Mutating a nanobody against the UPF0235 protein CK551_01920

The binder, a nanobody, covers the C-terminal helix and neighbouring N-terminal residues of the UPF0235 protein CK551_01920 from Planctomycetota. All structures and binding effects here are computed, and experiments would be needed to confirm them.

Target: MPKIALHPDGLVLSIRVQPGARKNSIHGVHDGALKVSVQAAPEDGKANDAIMELLKKSLSIKRNQIEMLSGQTSRNKKILIRELKLEELAQKIHTLI

Starting binder: DVQLVESGGGLVQAGGSLGLSCAASGTIGSLNLMGWYRQAPGKQREMVATSTSSGTPNYADSAKGRFTISRDNAKNTVYLQMNSLKPEDTAVYYCNYLSFDSRGYLPAYWGQGTQVTVSS

Predicted starting complex, target first:
């Protein structure tokens, strides 16, 4: 399981990104971060958009519930998830990994 | 530490029913995720069903409509009612307990497993 931190506005999920992959997917955990692969190259924000869309779809949440807090130019990103309880987020992630 | 004891496994004919239980003991938090995973010979362990501490279930596609997860929080016990069993449900069934650490880590605990065998 990846680390899930409390935040005043919701929950913070750490992710580790592999850009330039064959397909967009969520697979496993690396050092407390959820492993995410995306087809998009790491530049021009396209990888970030692909990551956010993948997380939205995989967690079955709305786009306005998800925000990138840090790591816009890093493979190590922190994602804020709003309006979801800790147990609910953990349950969703546990199904994916 | 959390200790898990599964029970209720056995041999059943196809179309039959079987109930599993898993009792958790030790350092039990008010927030936890409990569930059932299974592993058939030569296959990877897969999720079957999970339940939040409030009782919100989540099912694998293979379990939907046939299996029901429930829990008794006073006993720290989770149940899996399995109906309309098929030979492909044959596996060792493992109880899983996911705790919520104050630092945001989610350590997992596993039972020793209980065998379910479904004969045609």
């Amino acid at each position: 399981m990846p680390k899930i931190a409390l935040h005043p506005d919701g929950l913070v999920l750490s992710i580790r990104v592999q850009p330039g992959a064959r397909k967009n997917s969520i697979h496993g955990v690396h050092d407390g971060a959820l492993k995410v692969s995306v087809q998009a190259a790491p530049e021009d924000g396209k990888a970030n958009d692909a990551i956010m869309e993948l997380l939205k779809k995989s967690l079955s949440i709305k786009r306005n519930q998800i925000e990138m807090l840090s790591g816009q130019t890093s493979r190590n990103k922190k994602i804020l998830i709003r309006e979801l309880k800790l147990e609910e987020l953990a349950q969703k992630i546990h199904t994916l990994i | 530490d959390v200790q898990l004891v599964e029970s209720g496994g056995g041999l059943v004919q196809a179309g039959g029913s079987l109930g599993l239980s898993c009792a958790a003991s030790g350092t039990i938090g008010s927030l936890n995720l409990m569930g059932w995973y299974r592993q058939a010979p030569g296959k990877q362990r897969e999720m079957v069903a999970t339940s939040t501490s409030s009782g919100t279930p989540n099912y694998a596609d293979s379990a939907k409509g046939r299996f029901t997860i429930s829990r008794d929080n006073a006993k720290n016990t989770v149940y899996l009612q399995m109906n309309s069993l098929k030979p492909e449900d044959t596996a060792v069934y493992y109880c899983n307990y996911l705790s919520f650490d104050s630092r945001g880590y989610l350590p997992a605990y596993w039972g020793q497993g209980t065998q379910v065998t479904v004969s045609s």

Numbering is sequential along each chain, with no antibody scheme. Each mutant is built on the baseline, the best binder so far, and compared with it.

Binder Asn32 in CDR1 grazes target Glu87, while Ser53 in CDR2 hydrogen-bonds to it through backbone and side chain. How do N32T and S53L alter recognition of the target?

Prediction: Recognition worsens greatly, and no reliable pose emerges. Leucine lacks serine's hydroxyl, which may cost a bond to the carboxylate, though N32T could also contribute.

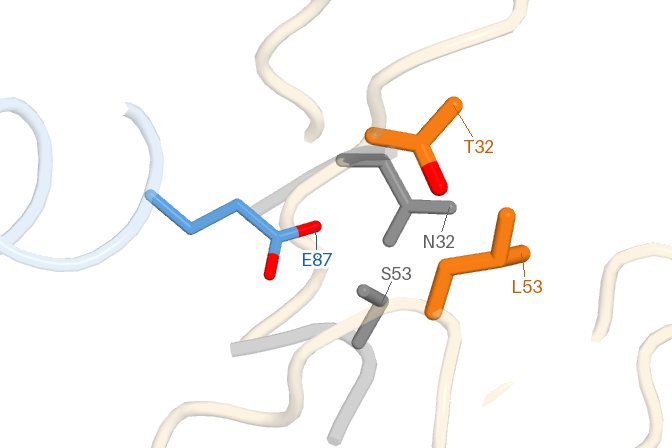
S53L and N32T near target Glu87, with old side chains gray, new ones orange and target residues blue. Each close-up shows one of several predicted models, with close polar atoms joined by dashes; only those that persist from model to model count as bonds in the text.

Binder Leu33 in CDR1 rests against target Gln91 and His94. Could L33V boost binding?

Prediction: Yes, it likely does, and becomes the baseline. Val33 contacts Glu87 and Gln91, while binder Leu98 gains target Ala90 and His94, and binder Leu106 gains Ala90. The shorter side chain probably lets CDR3 settle against the helix.

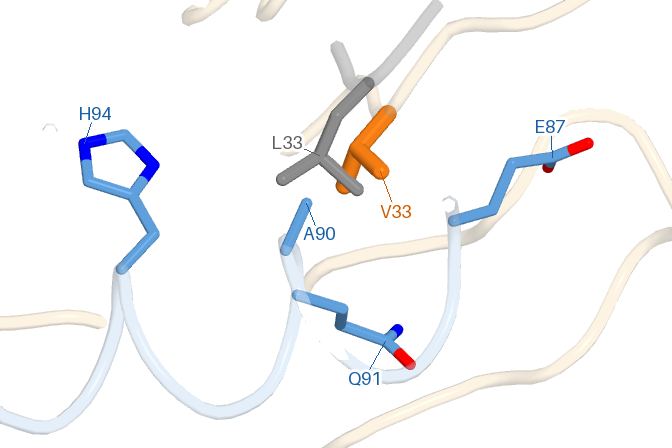
L33V with target Glu87, Ala90, Gln91 and His94.

In the binder's CDR3, Phe100 lies against target Leu86, Glu87 and Ala90, and Tyr105 against Lys3. Estimate whether F100L with Y105M improves, impairs or maintains binding.

Prediction: It likely impairs binding severely. Leu100 misses Leu86, and Met105 leaves Lys3 and only brushes target Met1. Binder Ser54 gains a hydrogen bond to Glu87, but the lost packing apparently matters more. This pair cannot separate the two mutations' effects.

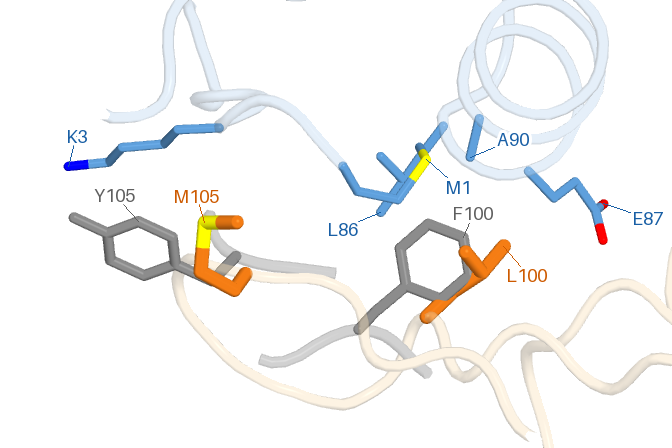
F100L and Y105M with target Met1, Lys3, Leu86, Glu87 and Ala90.

F100Y adds a hydroxyl to that same binder ring beside target Leu86, Glu87 and Ala90. Determine whether this mutant retains, exceeds or falls short of the baseline's binding.

Prediction: It falls far short, with no dependable pose. This largely nonpolar patch may offer neither room nor a partner for the hydroxyl.

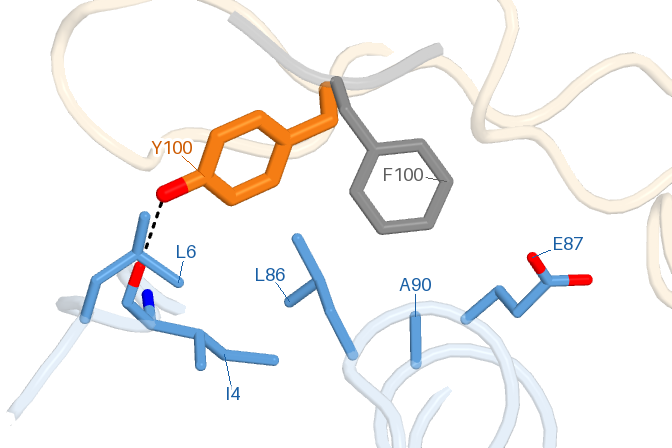
F100Y with target Ile4, Leu6, Leu86, Glu87 and Ala90.

Binder Leu31 in CDR1 touches target Glu87, as does Phe100 alongside Leu86 and Ala90. True or false: L31I with F100K would outperform the baseline.

Prediction: False, it would underperform badly, and its placement is uncertain. Burying lysine's charge among nonpolar groups is a plausible cost, although isoleucine's branching may also fit poorly.

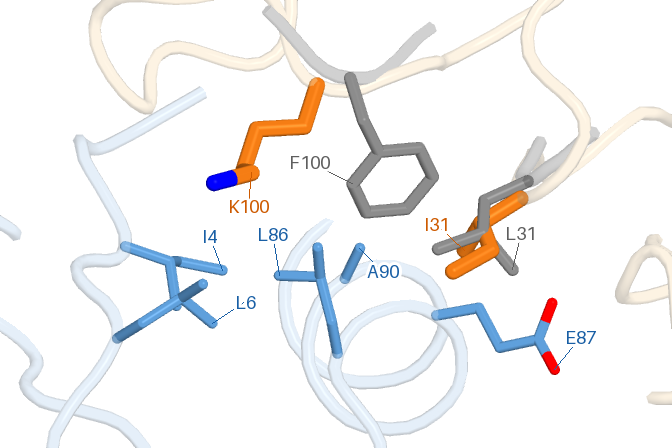
F100K and L31I with target Ile4, Leu6, Leu86, Glu87 and Ala90.

In the binder's CDR2, Ser54 skims target Glu87, and the Thr56 backbone hydrogen-bonds to Gln91. Is S54R with T56K a gain-of-affinity pair?

Prediction: No, it reduces affinity. Lys56 keeps the backbone bond and forms a salt bridge with target Glu88, but Arg54 sits near target Lys85. Repulsion between those positive charges may outweigh the bridge.

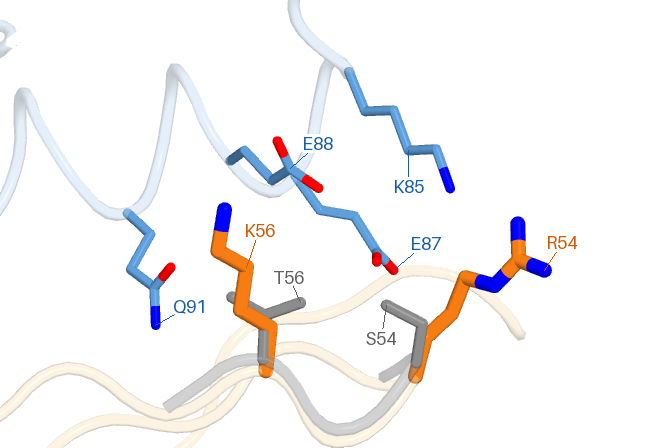
T56K and S54R with target Lys85, Glu87, Glu88 and Gln91.

Binder Pro57 in CDR2 scarcely meets target Gln91, and Phe100 still covers Leu86, Glu87 and Ala90. How do P57T and F100L alter recognition?

Prediction: Recognition improves, giving a new baseline. Thr57 stays peripheral, while Leu100 nestles against target Ile4 and Leu86. Binder Ser54 and Thr56 gain hydrogen bonds to Glu87 and Glu88, and Tyr105 reaches target Met1, though binder Leu31, Met47 and Thr50 lose contacts. Leucine may suit the nonpolar patch, or removing proline may relax CDR2. The earlier F100L setback now points toward Y105M.

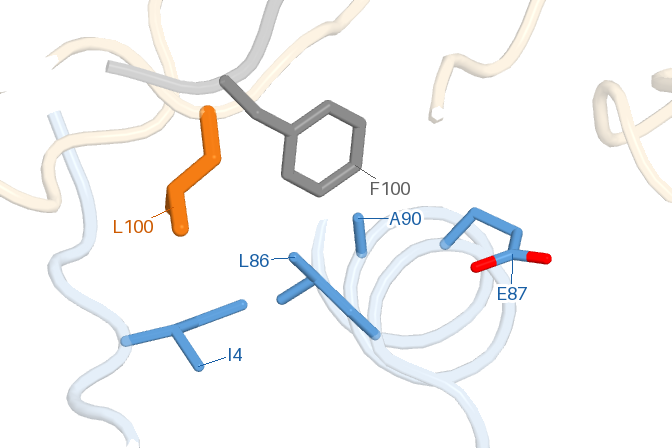
F100L with target Ile4, Leu86, Glu87 and Ala90.

In the binder's CDR3, Ser99 has no lasting target contact, and Pro107 touches target Met1. Could S99T with P107V boost binding?

Prediction: Yes, it likely does, and both are carried forward. Neither new residue steadily touches the target. Binder Leu31 gains Glu87 and Ala90, and the Asn32 backbone bonds to Glu87, while the Ser54 bond and Tyr105's contact with Met1 disappear. The benefit seems indirect, perhaps through loop shape.

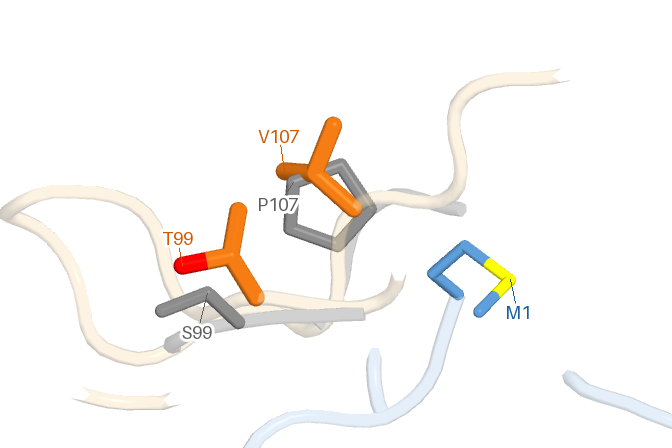
P107V and S99T with target Met1.

Binder Gly104 in CDR3 pairs backbone to backbone with target Ile4, and Tyr105 lies against target Lys3 and Gly32. Estimate the effect of G104Y with Y105G on binding.

Prediction: It likely impairs binding severely, leaving no trustworthy pose. The swap may both crowd the backbone pairing and remove the ring's packing.

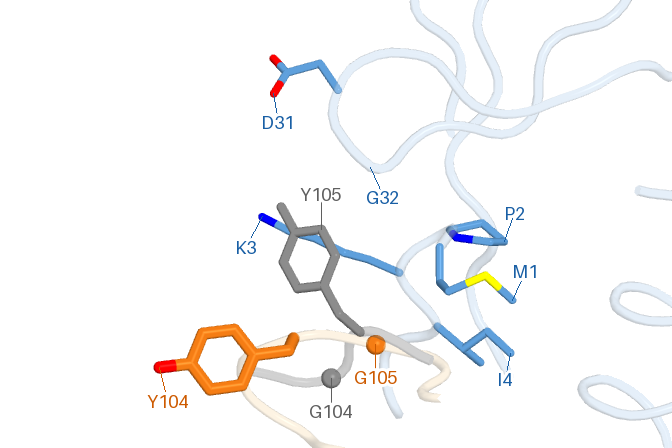
Y105G and G104Y with target Met1, Pro2, Lys3, Ile4, Asp31 and Gly32.

Binder Leu31 now contacts target Leu86, Glu87 and Ala90, and Leu98 in CDR3 contacts Ala90 and His94. Determine how L31D with L98M compares with the baseline.

Prediction: It falls far short and has no convincing pose. Aspartate would put negative charge beside Glu87 and nonpolar surface, a likely penalty, though methionine's share is unknown.

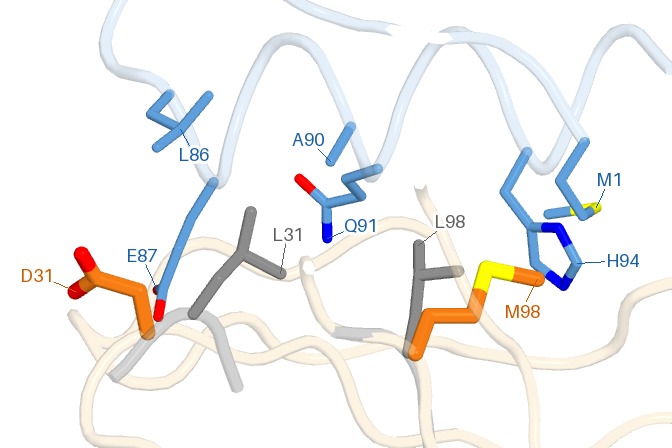
L98M and L31D, laid onto the earlier design's pose, with target Leu86, Glu87, Ala90 and His94.

The binder's Asn32 backbone bonds to target Glu87, while Thr56 hydrogen-bonds to Glu88 and, through its backbone, Gln91. True or false: N32F with T56F would outperform the baseline.

Prediction: False, it would underperform. Phe32 takes over Leu31's contacts with Leu86, Glu87 and Ala90, and Phe56 merely leans on Glu88. The hydrogen bonds at both positions vanish, and the rings probably cannot compensate.

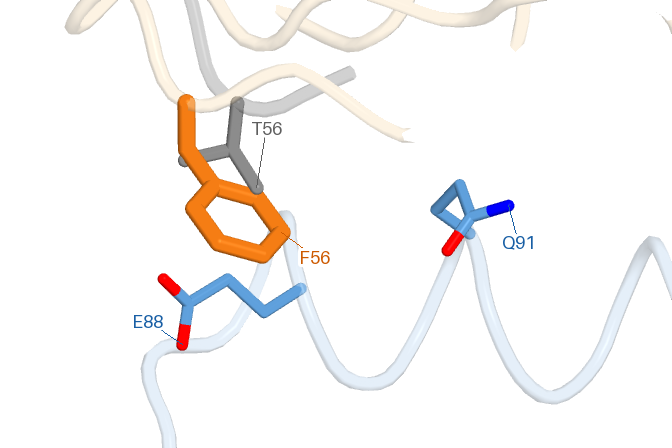
T56F with target Glu88 and Gln91.

Binder Gly29 in CDR1 makes no steady contact, and framework-adjacent Asn58 in CDR2 now only brushes target Gln91 and Thr95. Is G29S with N58I a gain-of-affinity pair?

Prediction: Yes, affinity improves, and this becomes the baseline. Ser29 still has no steady partner, while Ile58 lies against Gln91 and Lys92, plausibly on their hydrocarbon stems. Binder Leu100 firms up its contact with Ile4, and Leu31 loses Ala90. Isoleucine is the more visible explanation, but it is not tested alone.

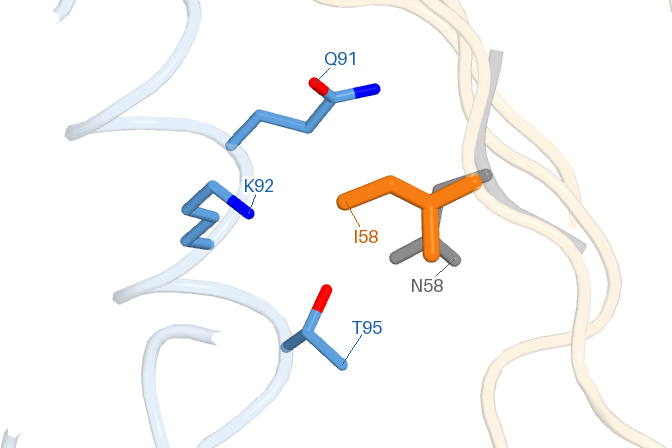
N58I with target Gln91, Lys92 and Thr95.

Binder Thr56 bonds to target Glu88 and Gln91, and Asn96 in CDR3 bonds to His94. How do T56N and N96Y alter recognition?

Prediction: Recognition is essentially unchanged, so the baseline stays. Asn56 trades the Glu88 hydrogen bond for an extra one to Gln91. Tyr96 packs against His94 instead of bonding to it, joined by binder Trp110. These exchanges seem to balance.

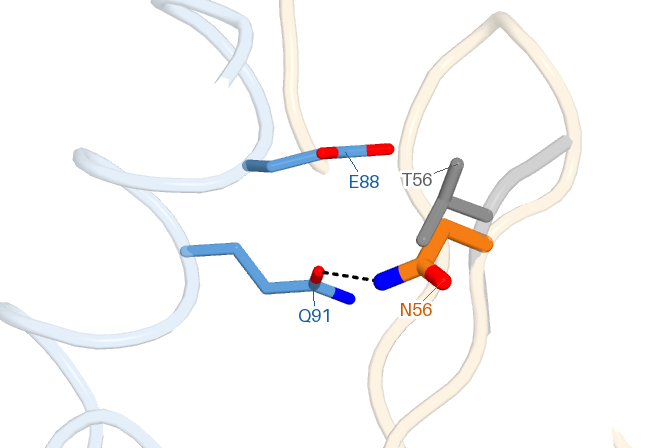
T56N with target Glu88 and Gln91.

Binder Leu100 touches target Ile4 and Leu86, and Tyr105 touches target Lys3 and Gly32. Could L100F with Y105M boost binding?

Prediction: No, it likely reduces binding. Phe100 exchanges Ile4 for Ala90, and binder Leu31 loses Leu86. Met105 keeps both of tyrosine's partners, but a flexible chain may cover them less well than a flat ring. Either mutation could be responsible.

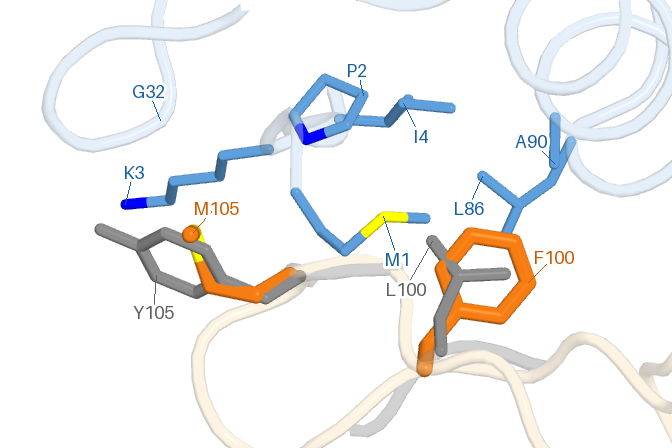
Y105M and L100F with target Lys3, Ile4, Gly32, Leu86 and Ala90.

Binder Ser53 hydrogen-bonds to target Glu87, and the Gly104 backbone to Ile4. Estimate whether S53P with G104L improves, impairs or maintains binding.

Prediction: It likely impairs binding. Leu104 keeps the backbone bond and adds packing on target Ile4 and Leu6, but binder Leu100 loses Ile4. Pro53 only touches Glu87, whose hydrogen bonds shift from binder Asn32 and Ser53 to Thr52 and Ser54. The new contacts apparently do not repay those displaced.

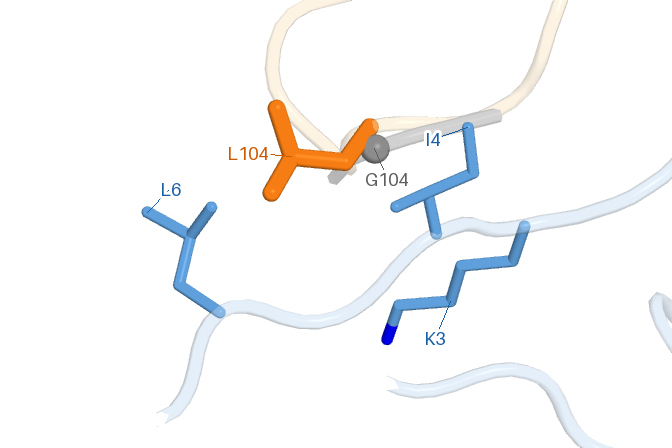
G104L with target Lys3, Ile4 and Leu6.

Y105S shrinks the binder side chain lying against target Lys3 and Gly32. Determine whether it retains, exceeds or falls short of the baseline's binding.

Prediction: It falls short. Ser105 only grazes target Pro2 and Lys3. This lone mutation suggests that tyrosine's broad surface matters, consistent with every other mutant that replaces it.

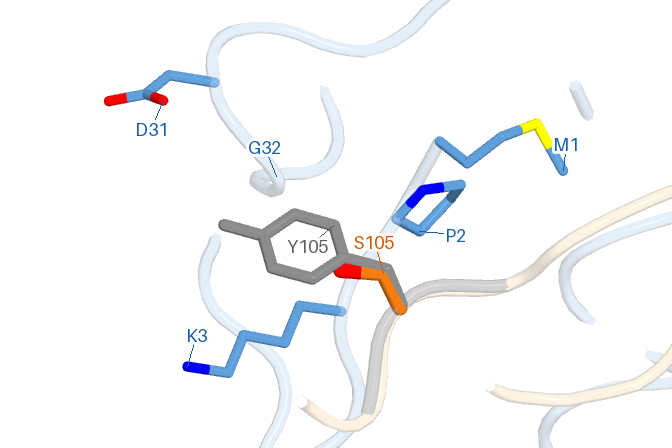
Y105S with target Met1, Pro2, Lys3, Asp31 and Gly32.

The best design carries G29S, L33V, P57T, N58I, S99T, F100L and P107V. It is predicted to bind far better than the start, with a confidently modelled interface.

Final binder: DVQLVESGGGLVQAGGSLGLSCAASGTISSLNVMGWYRQAPGKQREMVATSTSSGTTIYADSAKGRFTISRDNAKNTVYLQMNSLKPEDTAVYYCNYLTLDSRGYLVAYWGQGTQVTVSS

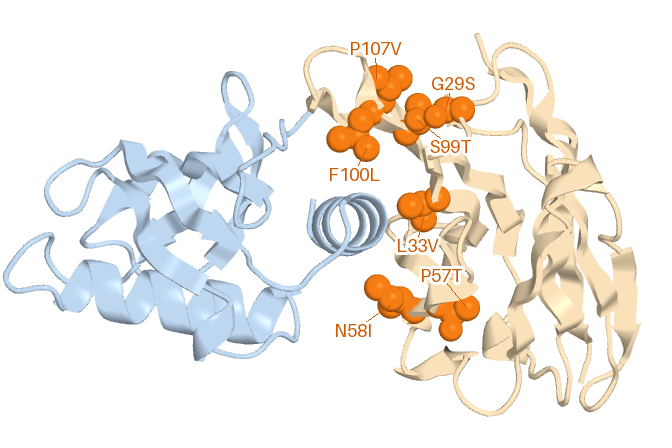
The final complex, with the target pale blue, the binder pale orange and side chains that differ from the start as orange spheres.

Along the target's helix, the predictions favor hydrogen bonds from binder Asn32's backbone and Ser53 to Glu87, from Thr56 to Glu88, and from Thr50 and Thr56 to Gln91. They favor compact nonpolar side chains around these bonds: binder Leu31 and Leu100 on Leu86, Val33 on Gln91, Ile58 on Gln91 and Lys92, and Leu98 on Ala90 and His94. At the target's N-terminus, they favor backbone pairing through binder Gly104 and Leu106, with Tyr105's ring against Lys3.

The predictions disfavor tyrosine at binder position 100 and serine at 105. With less certainty, because these mutations come in pairs, they also disfavor charge at 31 or 100, arginine at 54 near target Lys85, bulk at 104, and nonpolar replacements at 32, 53 or 56.